# Substitutions in a nanobody against a bacterial cupin type-2 domain-containing protein

The target is a cupin type-2 domain-containing protein from bacteria; the sequence shown may be one domain of it.

Target sequence: MTSPTLESFTAQSLDEGFDEIIVREWTADLKLDTHTHPFDVSAYVARGEYWLTLGEEVKHLQAGDFFRLARDVPHAELYGSEGATVWVARAN

Starting nanobody (VHH), the first template: QVQLVESGGGLVQAGDSLTLSCAASGRTSGLLSAGWFRQHPGKEREFVASIVLVIGRTYYADSVKGRFTISRDDVKNMVYLQMNSLKPEDTAVYYCAAALIIYVNWRPENVDYWGQGTQVTVSS

Co-folded model of the target and the binder:
């Protein structure tokens, strides 16, 4: 599987029924405490890295990784020393 | 930080065509969506058409579908609205709009930048 571009990520996400696309630039060492969101997420890490905590599990996400998270699932985040760029599709 | 300037409005007769243009300037690199809203006298702004800048995908309000076409020129930072088969009901101030987020279902509160508007009047 080749790495997506913002173009291919956007087109595929809209075709799958996601209705919002955001490019997130996260700052270095940002810590987001446990929270939820009322929408499903499909994400691609374009640059940098972060650690996603799901209950007792921690997932290391870095450039090239895809991630999906259903609405209302509690999670926490810690961003790496270079921050991260994450392309996010949301389904409301 | 982003300035949008509309042009091309005017007075036309029902059945005529008109092209609106929107020039974007300033820090445009973060914009993901562009489009048009319109405001009838005494009413709130309503969605007309939008384009997803990175891929060129377009969306239209039902009232204009088949008559209006949105397009863009990325080299010139221009967005166009071709309005065909104009009706008196299309009379409104037309606003260019831009956003930092892609929305399938645009609403006025989702718009990050507005133009000053251009009047379109369609006489019967």
């Amino acid at each position: 599987m080749t790495s997506p571009t913002l173009e291919s990520f956007t087109a595929q996400s809209l075709d799958e029924g996601f209705d919002e696309i955001i490019v997130r630039e996260w700052t270095a060492d940002l810590k987001l405490d446990t929270h939820t969101h009322p929408f499903d997420v499909s994400a691609y890490v374009a640059r940098g890295e972060y650690w996603l905590t799901l209950g007792e599990e921690v997932k290391h996400l870095q450039a090239g990784d895809f991630f999906r998270l259903a609405r209302d699932v509690p999670h926490a985040e810690l961003y790496g020393s270079e921050g991260a760029t994450v392309w996010v599709a949301r389904a409301n | 930080q982003v300035q949008l300037v509309e042009s091309g409005g005017g007075l036309v007769q029902a059945g005529d065509s008109l092209t609106l243009s929107c020039a974007a300037s300033g820090r445009t690199s973060g914009l993901l969506s562009a489009g048009w809203f319109r405001q009838h006298p005494g009413k709130e702004r309503e969605f007309v058409a939008s384009i997803v800048l990175v891929i060129g995908r377009t969306y239209y309000a039902d009232s204009v579908k088949g008559r209006f076409t949105i397009s863009r020129d990325d080299v010139k930072n221009m967005v166009y609205l071709q309005m065909n088969s104009l009706k008196p009901e299309d009379t409104a101030v037309y606003y260019c709009a831009a956003a930092l987020i892609i929305y399938v279902n645009w609403r006025p509160e989702n718009v990050d930048y507005w133009g000053q508007g251009t009047q379109v009047t369609v006489s019967s």

No binding was measured; every structure and every effect described here is the output of a structure prediction model. Residues are numbered sequentially along each chain as shown.

## 1. Tyrosine 59 to arginine

If tyrosine 59 to arginine is applied to the binder, binding is predicted to go down, so the template stays as it is. Tyr59 lies in CDR2, where it makes only a faint contact with Leu14 of the target. Arg59 makes no lasting contact, and the neighbouring binder residue Arg57 also loses its packing against Leu14. A likely reason is that a charged side chain is a poor partner for the greasy Leu14.

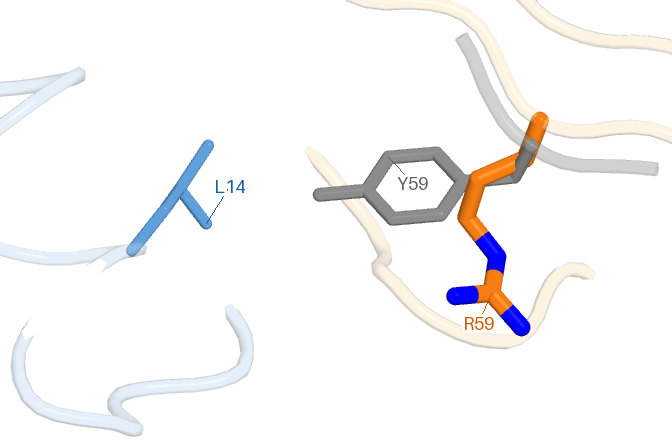
Tyrosine 59 to arginine in the binder, with the old side chain in gray, the new one in orange and target residue Leu14 in blue. In every panel, a dashed line is a polar contact in that particular model; some don't hold up in repeat predictions, and the text doesn't count them.

## 2. Arginine 57 to alanine with tyrosine 103 to lysine

The predicted affinity conferred by arginine 57 to alanine and tyrosine 103 to lysine together trails that of the template by a wide margin, and neither is kept. In the template, Arg57 of CDR2 packs against the target's Leu14 and forms a salt bridge with Asp15, while Tyr103 of CDR3 packs against the target's Glu20. The model finds no reliable placement for the double variant. Alanine cannot form the salt bridge, which may contribute, but the pair does not show how the loss divides between the two positions.

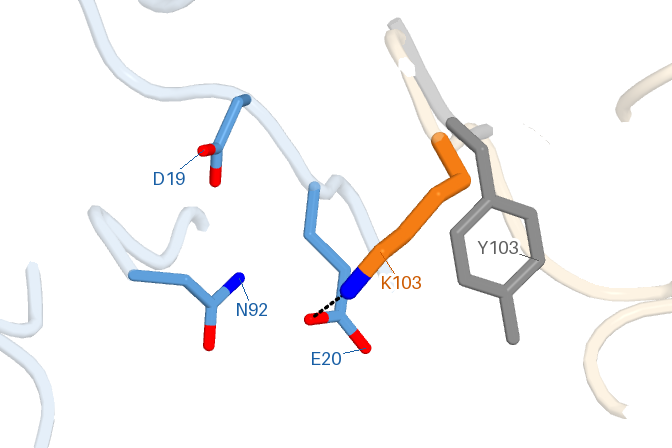
Tyrosine 103 to lysine in the binder, with target residues Asp19, Glu20 and Asn92.

## 3. Valine 54 to isoleucine with tyrosine 59 to histidine

Scored together, valine 54 to isoleucine and tyrosine 59 to histidine receive a predicted verdict of loss, and the template is retained. Both positions are in CDR2. Val54 packs against the target's Glu7 and Thr10; the larger Ile54 keeps both contacts and adds Leu6. His59, by contrast, loses the slight touch that Tyr59 has on Leu14. The contacts hint that the cost comes from position 59, where arginine is also predicted to be worse, though this pair alone cannot prove it.

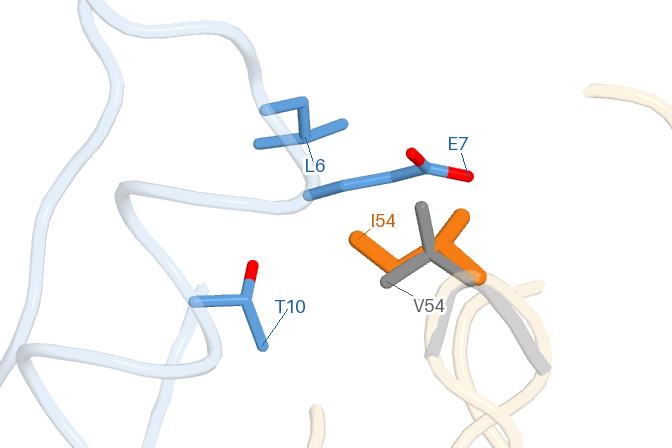
Valine 54 to isoleucine in the binder, with target residues Leu6, Glu7 and Thr10.

## 4. Isoleucine 102 to lysine

For isoleucine 102 to lysine, the binding outlook is likely negative, and strongly so; the template does not change. Ile102 sits in CDR3, packs against the target's Ile21 and shares a backbone-to-backbone hydrogen bond with it. With lysine, the predicted complex is no longer placed with confidence, so its contacts cannot be read. The probable reason is that a charged side chain is poorly suited to a position facing the hydrophobic Ile21.

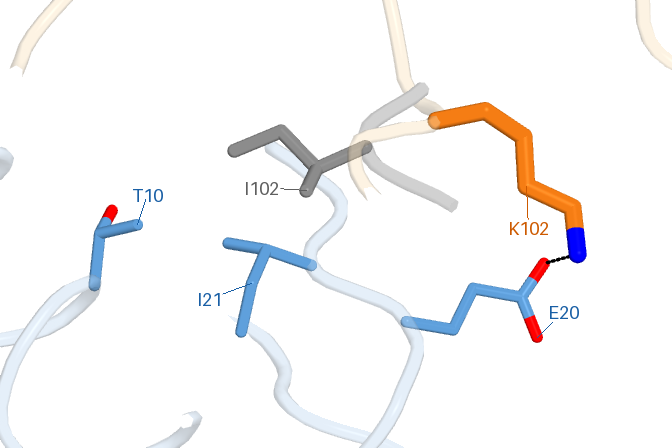
Isoleucine 102 to lysine in the binder, with target residues Thr10, Glu20 and Ile21.

## 5. Valine 52 to alanine with valine 54 to asparagine

If valine 52 to alanine and valine 54 to asparagine are applied to the binder, binding is predicted to go down, and neither is carried forward. Val52, in CDR2, lightly touches the target's Thr10 and Leu14; the smaller Ala52 reaches neither. Asn54 gains a hydrogen bond to Thr10 but gives up the packing against Glu7. One inference is that the new hydrogen bond does not repay the hydrophobic surface lost across the pair, whose separate shares remain unknown.

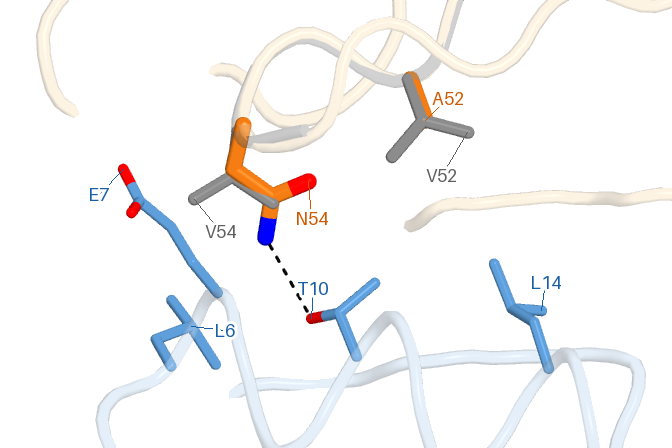
Valine 52 to alanine and valine 54 to asparagine in the binder, with target residues Leu6, Glu7, Thr10 and Leu14.

## 6. Valine 54 to isoleucine with isoleucine 102 to valine

The predicted affinity conferred by valine 54 to isoleucine and isoleucine 102 to valine together exceeds that of the template, and the double variant becomes the new template. Ile54 again packs against Leu6 as well as Glu7 and Thr10 of the target. Val102 keeps the backbone hydrogen bond and the packing on Ile21, and also packs against Leu14. The added hydrophobic contacts plausibly explain the gain, but the two substitutions arrive together and neither can claim it alone.

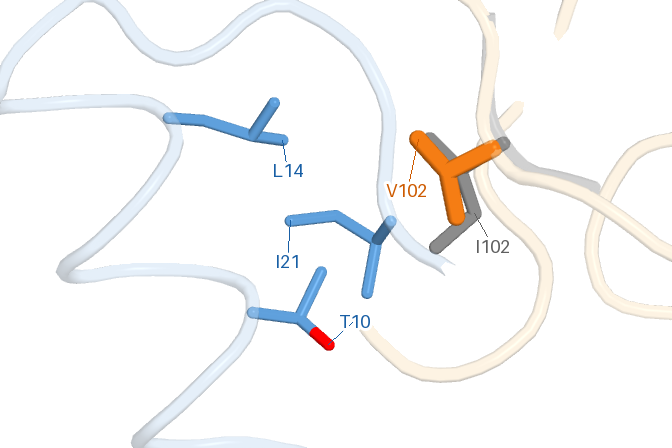
Isoleucine 102 to valine in the binder, with target residues Thr10, Leu14 and Ile21.

## 7. Leucine 32 to isoleucine with valine 102 to phenylalanine

Scored as a pair, leucine 32 to isoleucine and valine 102 to phenylalanine receive a predicted verdict of heavy loss, and the template stands. Leu32, in CDR1, lightly touches the target's Leu6, Ile21 and Val23. Val102 packs against Leu14 and Ile21. The model cannot settle on a dependable pose for the variant. Phenylalanine is hydrophobic but much larger than valine, so size may be the difficulty at position 102; the part played by Ile32 is not isolated.

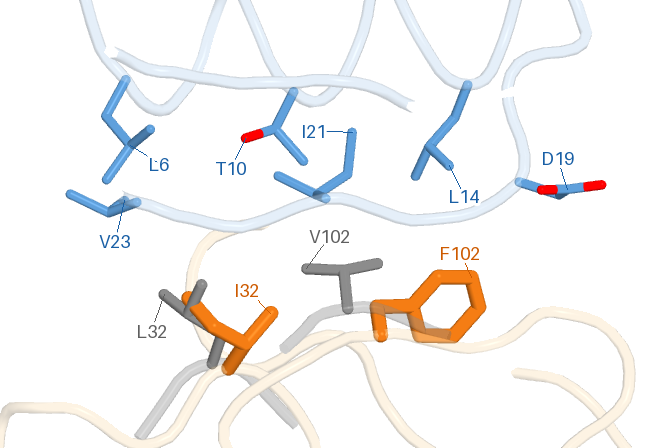
Leucine 32 to isoleucine and valine 102 to phenylalanine in the binder, with target residues Leu6, Thr10, Leu14, Asp19, Ile21 and Val23.

## 8. Leucine 32 to glycine with arginine 57 to aspartate

For leucine 32 to glycine combined with arginine 57 to aspartate, the binding outlook is likely negative, again by a large step, and the template is unchanged. Gly32 has no side chain with which to replace leucine's light contacts. Asp57 puts a negative charge where Arg57 had paired with the target's Asp15, so like charges would probably repel. No trustworthy pose emerges, and the shares of the two substitutions cannot be separated.

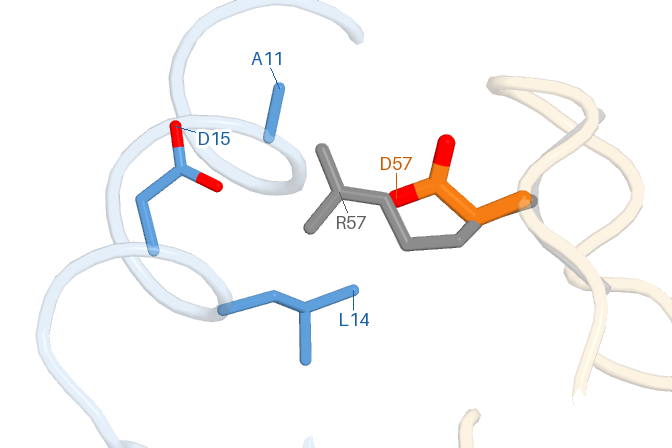
Arginine 57 to aspartate in the binder, with target residues Ala11, Leu14 and Asp15.

## 9. Tyrosine 103 to phenylalanine

If tyrosine 103 to phenylalanine is applied to the binder, binding is predicted to go down, and tyrosine stays in the template. This substitution in CDR3 removes only the hydroxyl group. Phe103 still packs against the target's Glu20, just as Tyr103 does, so the listed contacts do not account for the loss. A tentative reading is that the polar hydroxyl suits the surroundings of a charged glutamate better than a purely hydrophobic ring.

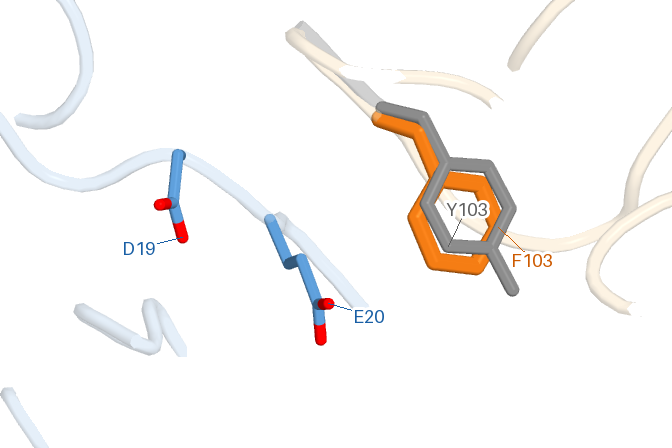
Tyrosine 103 to phenylalanine in the binder, with target residues Asp19 and Glu20.

## 10. Arginine 57 to valine

The predicted affinity conferred by arginine 57 to valine trails far behind that of the template, which is kept. Here the CDR2 position is tested on its own. Arg57 packs against the target's Leu14 and forms a salt bridge with Asp15; Val57 holds no steady contact with the target. Valine is hydrophobic but short and uncharged, so the loss of the charge pair with Asp15 is the most likely cause.

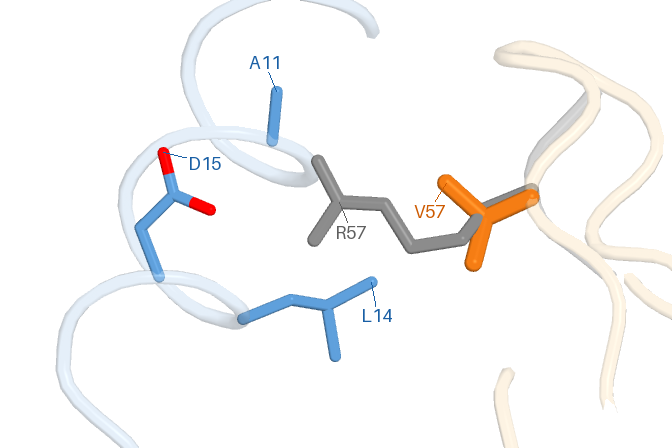
Arginine 57 to valine in the binder, with target residues Ala11, Leu14 and Asp15.

## 11. Tryptophan 106 to phenylalanine

Scored alone, tryptophan 106 to phenylalanine receives a predicted verdict of gain, and Phe106 enters the template. The residue lies in CDR3 but has no steady contact with the target, either as tryptophan or as phenylalanine. The substitution exchanges one aromatic side chain for a smaller one. Any benefit must therefore be indirect, and the contacts do not reveal it.

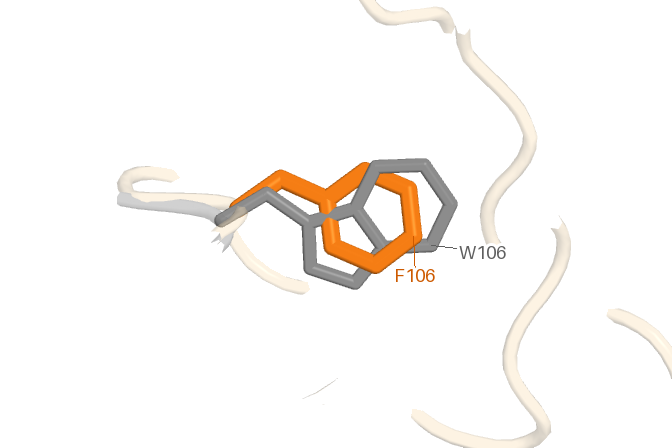
Tryptophan 106 to phenylalanine in the binder, with no target residue close enough to be drawn.

## 12. Isoleucine 101 to threonine with valine 102 to isoleucine

For isoleucine 101 to threonine with valine 102 to isoleucine, the binding outlook is likely negative, and the template keeps its original pair. Ile101, in CDR3, packs against the target's Ile22, whereas Thr101 only grazes Glu20, Ile21 and Ile22. Ile102 retains the backbone hydrogen bond and packing on Ile21 but exchanges Leu14 for Thr10. Weaker hydrophobic packing may explain the result, although the pair leaves the responsible position open.

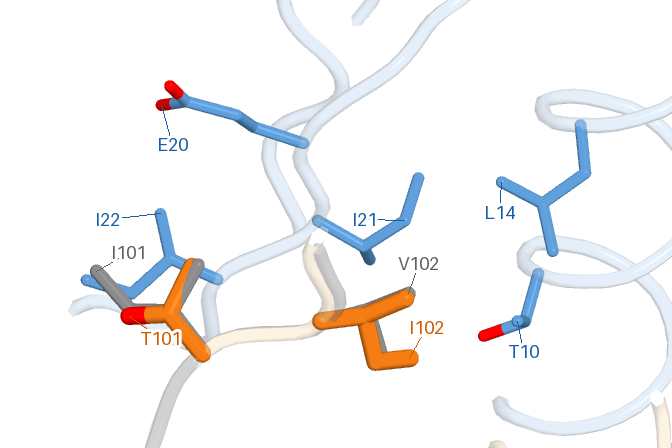
Isoleucine 101 to threonine and valine 102 to isoleucine in the binder, with target residues Thr10, Leu14, Glu20, Ile21 and Ile22.

## 13. Isoleucine 55 to valine

If isoleucine 55 to valine is applied to the binder, binding is predicted to stay flat, and the template is left alone. Ile55, in CDR2, packs against the target's Glu7, Thr10 and Ala11, and Val55 packs against the same three. Elsewhere, the binder's Val102 loses its contact with Leu14. The two side chains are both hydrophobic and close in size, which probably accounts for the similar result.

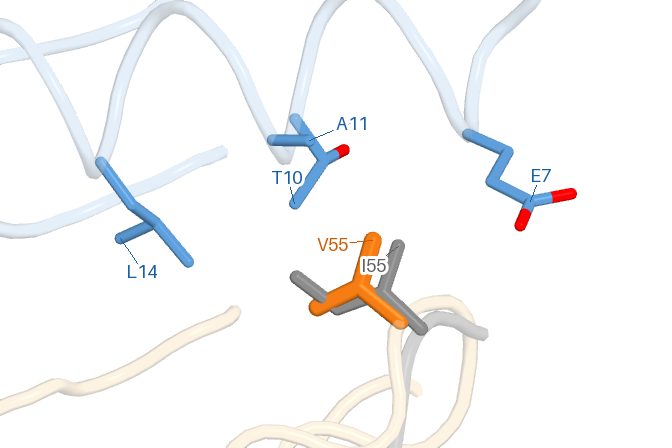
Isoleucine 55 to valine in the binder, with target residues Glu7, Thr10, Ala11 and Leu14.

## 14. Arginine 57 to tyrosine

The predicted affinity conferred by arginine 57 to tyrosine falls well short of the template's, and arginine remains. Tyrosine is large and could in principle cover Leu14, but it carries no positive charge to pair with the target's Asp15. The model gives no pose firm enough to show what Tyr57 touches. The missing charge is again the simplest explanation.

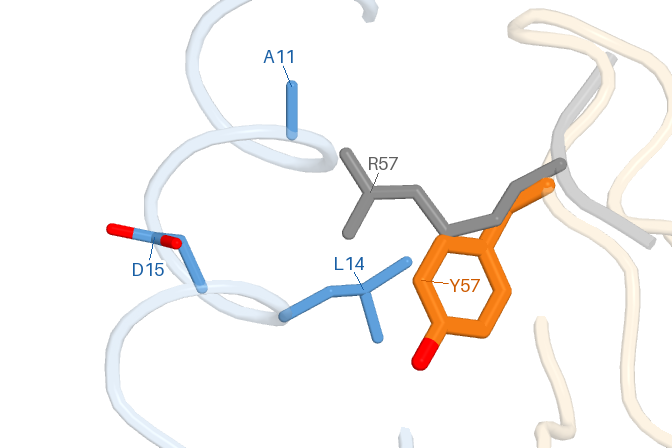
Arginine 57 to tyrosine in the binder, with target residues Ala11, Leu14 and Asp15.

## 15. Serine 33 to leucine with isoleucine 101 to threonine

Scored together, serine 33 to leucine and isoleucine 101 to threonine receive a predicted verdict of gain, and both join the template. Position 33, in CDR1, has no steady contact with the target before or after. Thr101 packs against the target's Ile22, as Ile101 does, while the binder's Ile55 loses its contact with Thr10. These contacts do not explain the improvement, and it cannot be assigned to either substitution.

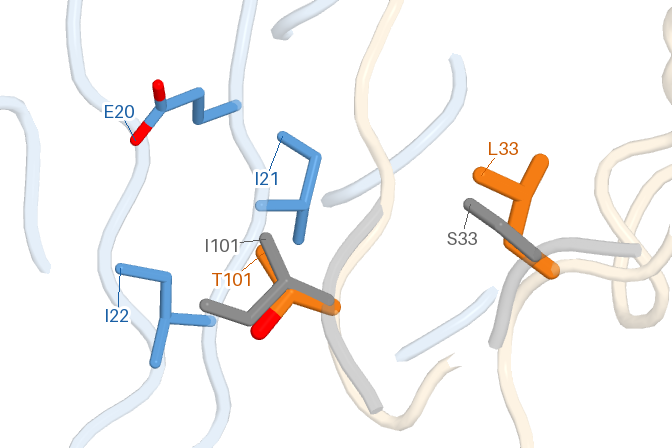
Serine 33 to leucine and isoleucine 101 to threonine in the binder, with target residues Glu20, Ile21 and Ile22.

## 16. Glycine 30 to aspartate

For glycine 30 to aspartate, the binding outlook is likely positive, and Asp30 is carried into the template. This CDR1 position makes no steady contact with the target as glycine, and none as aspartate. The substitution adds a side chain and a negative charge, but nothing in the contacts shows how either would help.

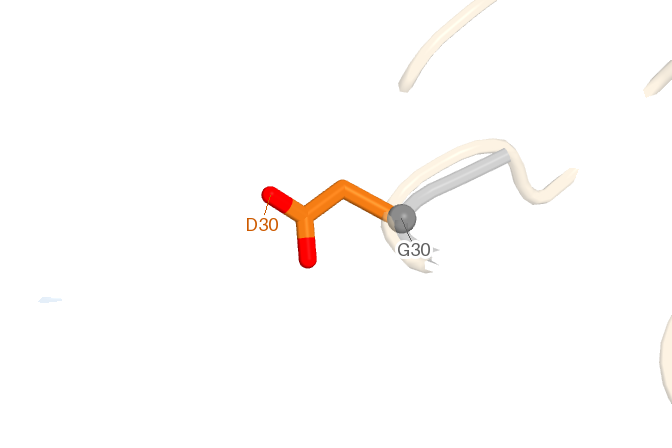
Glycine 30 to aspartate in the binder, with no target residue close enough to be drawn.

## 17. Isoleucine 55 to glutamine with valine 102 to tyrosine

If isoleucine 55 to glutamine and valine 102 to tyrosine are applied to the binder, binding is predicted to go down sharply, and the template is retained. Gln55 places a polar side chain where isoleucine packs against the target's Glu7, Thr10 and Ala11. Tyr102 puts a bulky ring where valine packs against Leu14 and Ile21. Either mismatch could plausibly be harmful, but the predicted pose is too uncertain to examine, and the pair does not separate them.

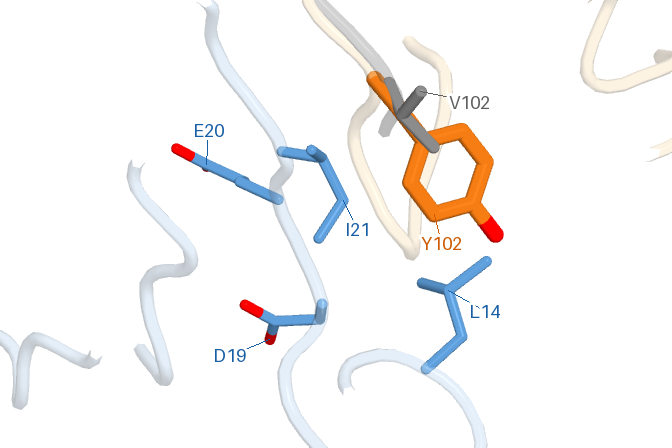
Valine 102 to tyrosine in the binder, laid onto the earlier design's pose, with target residues Leu14, Asp19, Glu20 and Ile21.

## 18. Valine 102 to isoleucine

The predicted affinity conferred by valine 102 to isoleucine equals that of the template, which keeps valine. Ile102 preserves the backbone hydrogen bond and the packing on the target's Ile21, but not the contact with Leu14. Both side chains are hydrophobic and of modest size, so the contact with Ile21 probably matters more here than the one with Leu14.

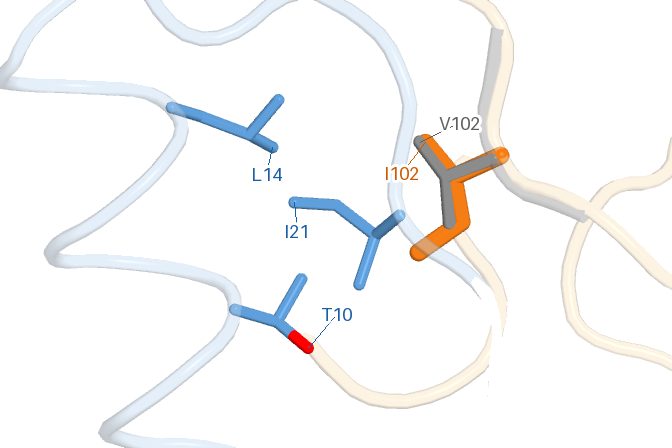
Valine 102 to isoleucine in the binder, with target residues Thr10, Leu14 and Ile21.

## The final design and what this target wants

The last template is the overall best, and is predicted to bind far better than the starting nanobody. It carries Asp30, Leu33, Ile54, Thr101, Val102 and Phe106.

Final binder sequence: QVQLVESGGGLVQAGDSLTLSCAASGRTSDLLLAGWFRQHPGKEREFVASIVLIIGRTYYADSVKGRFTISRDDVKNMVYLQMNSLKPEDTAVYYCAAALTVYVNFRPENVDYWGQGTQVTVSS

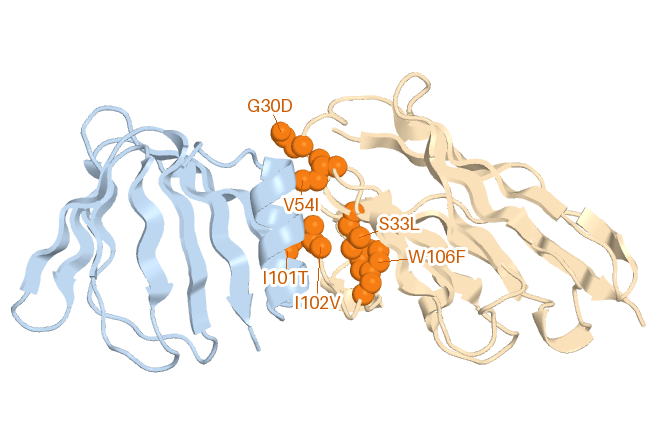
The whole final complex, with the target in pale blue, the binder in pale orange and the side chains that differ from the start as orange spheres.

The predictions favor a binder that offers this target one well-placed positive charge among compact hydrophobic side chains. Arg57 is the clearest requirement: valine and tyrosine each cost heavily on their own, and alanine and aspartate do so in pairs, which fits a need for positive charge beside the target's Asp15.

At position 102, valine and isoleucine are computed to serve about equally against Ile21. Lysine is strongly disfavored, and the aromatic residues appear only in pairs that fail badly. Position 55 accepts isoleucine or valine; glutamine is doubtful, having been tested only alongside Tyr102. At position 54, isoleucine reaches Leu6, Glu7 and Thr10 and belongs to a favorable pair, though it also appears in an unfavorable one.

Tyrosine is the better choice at position 103, near Glu20, and at position 59, beside Leu14. Threonine at 101 has mixed results that depend on its partners. Val104, never varied, contributes a backbone hydrogen bond to Asp19. Finally, the predicted gains at positions 30 and 106 come without direct contact, so residues away from the interface also merit testing, even when their effect cannot be explained.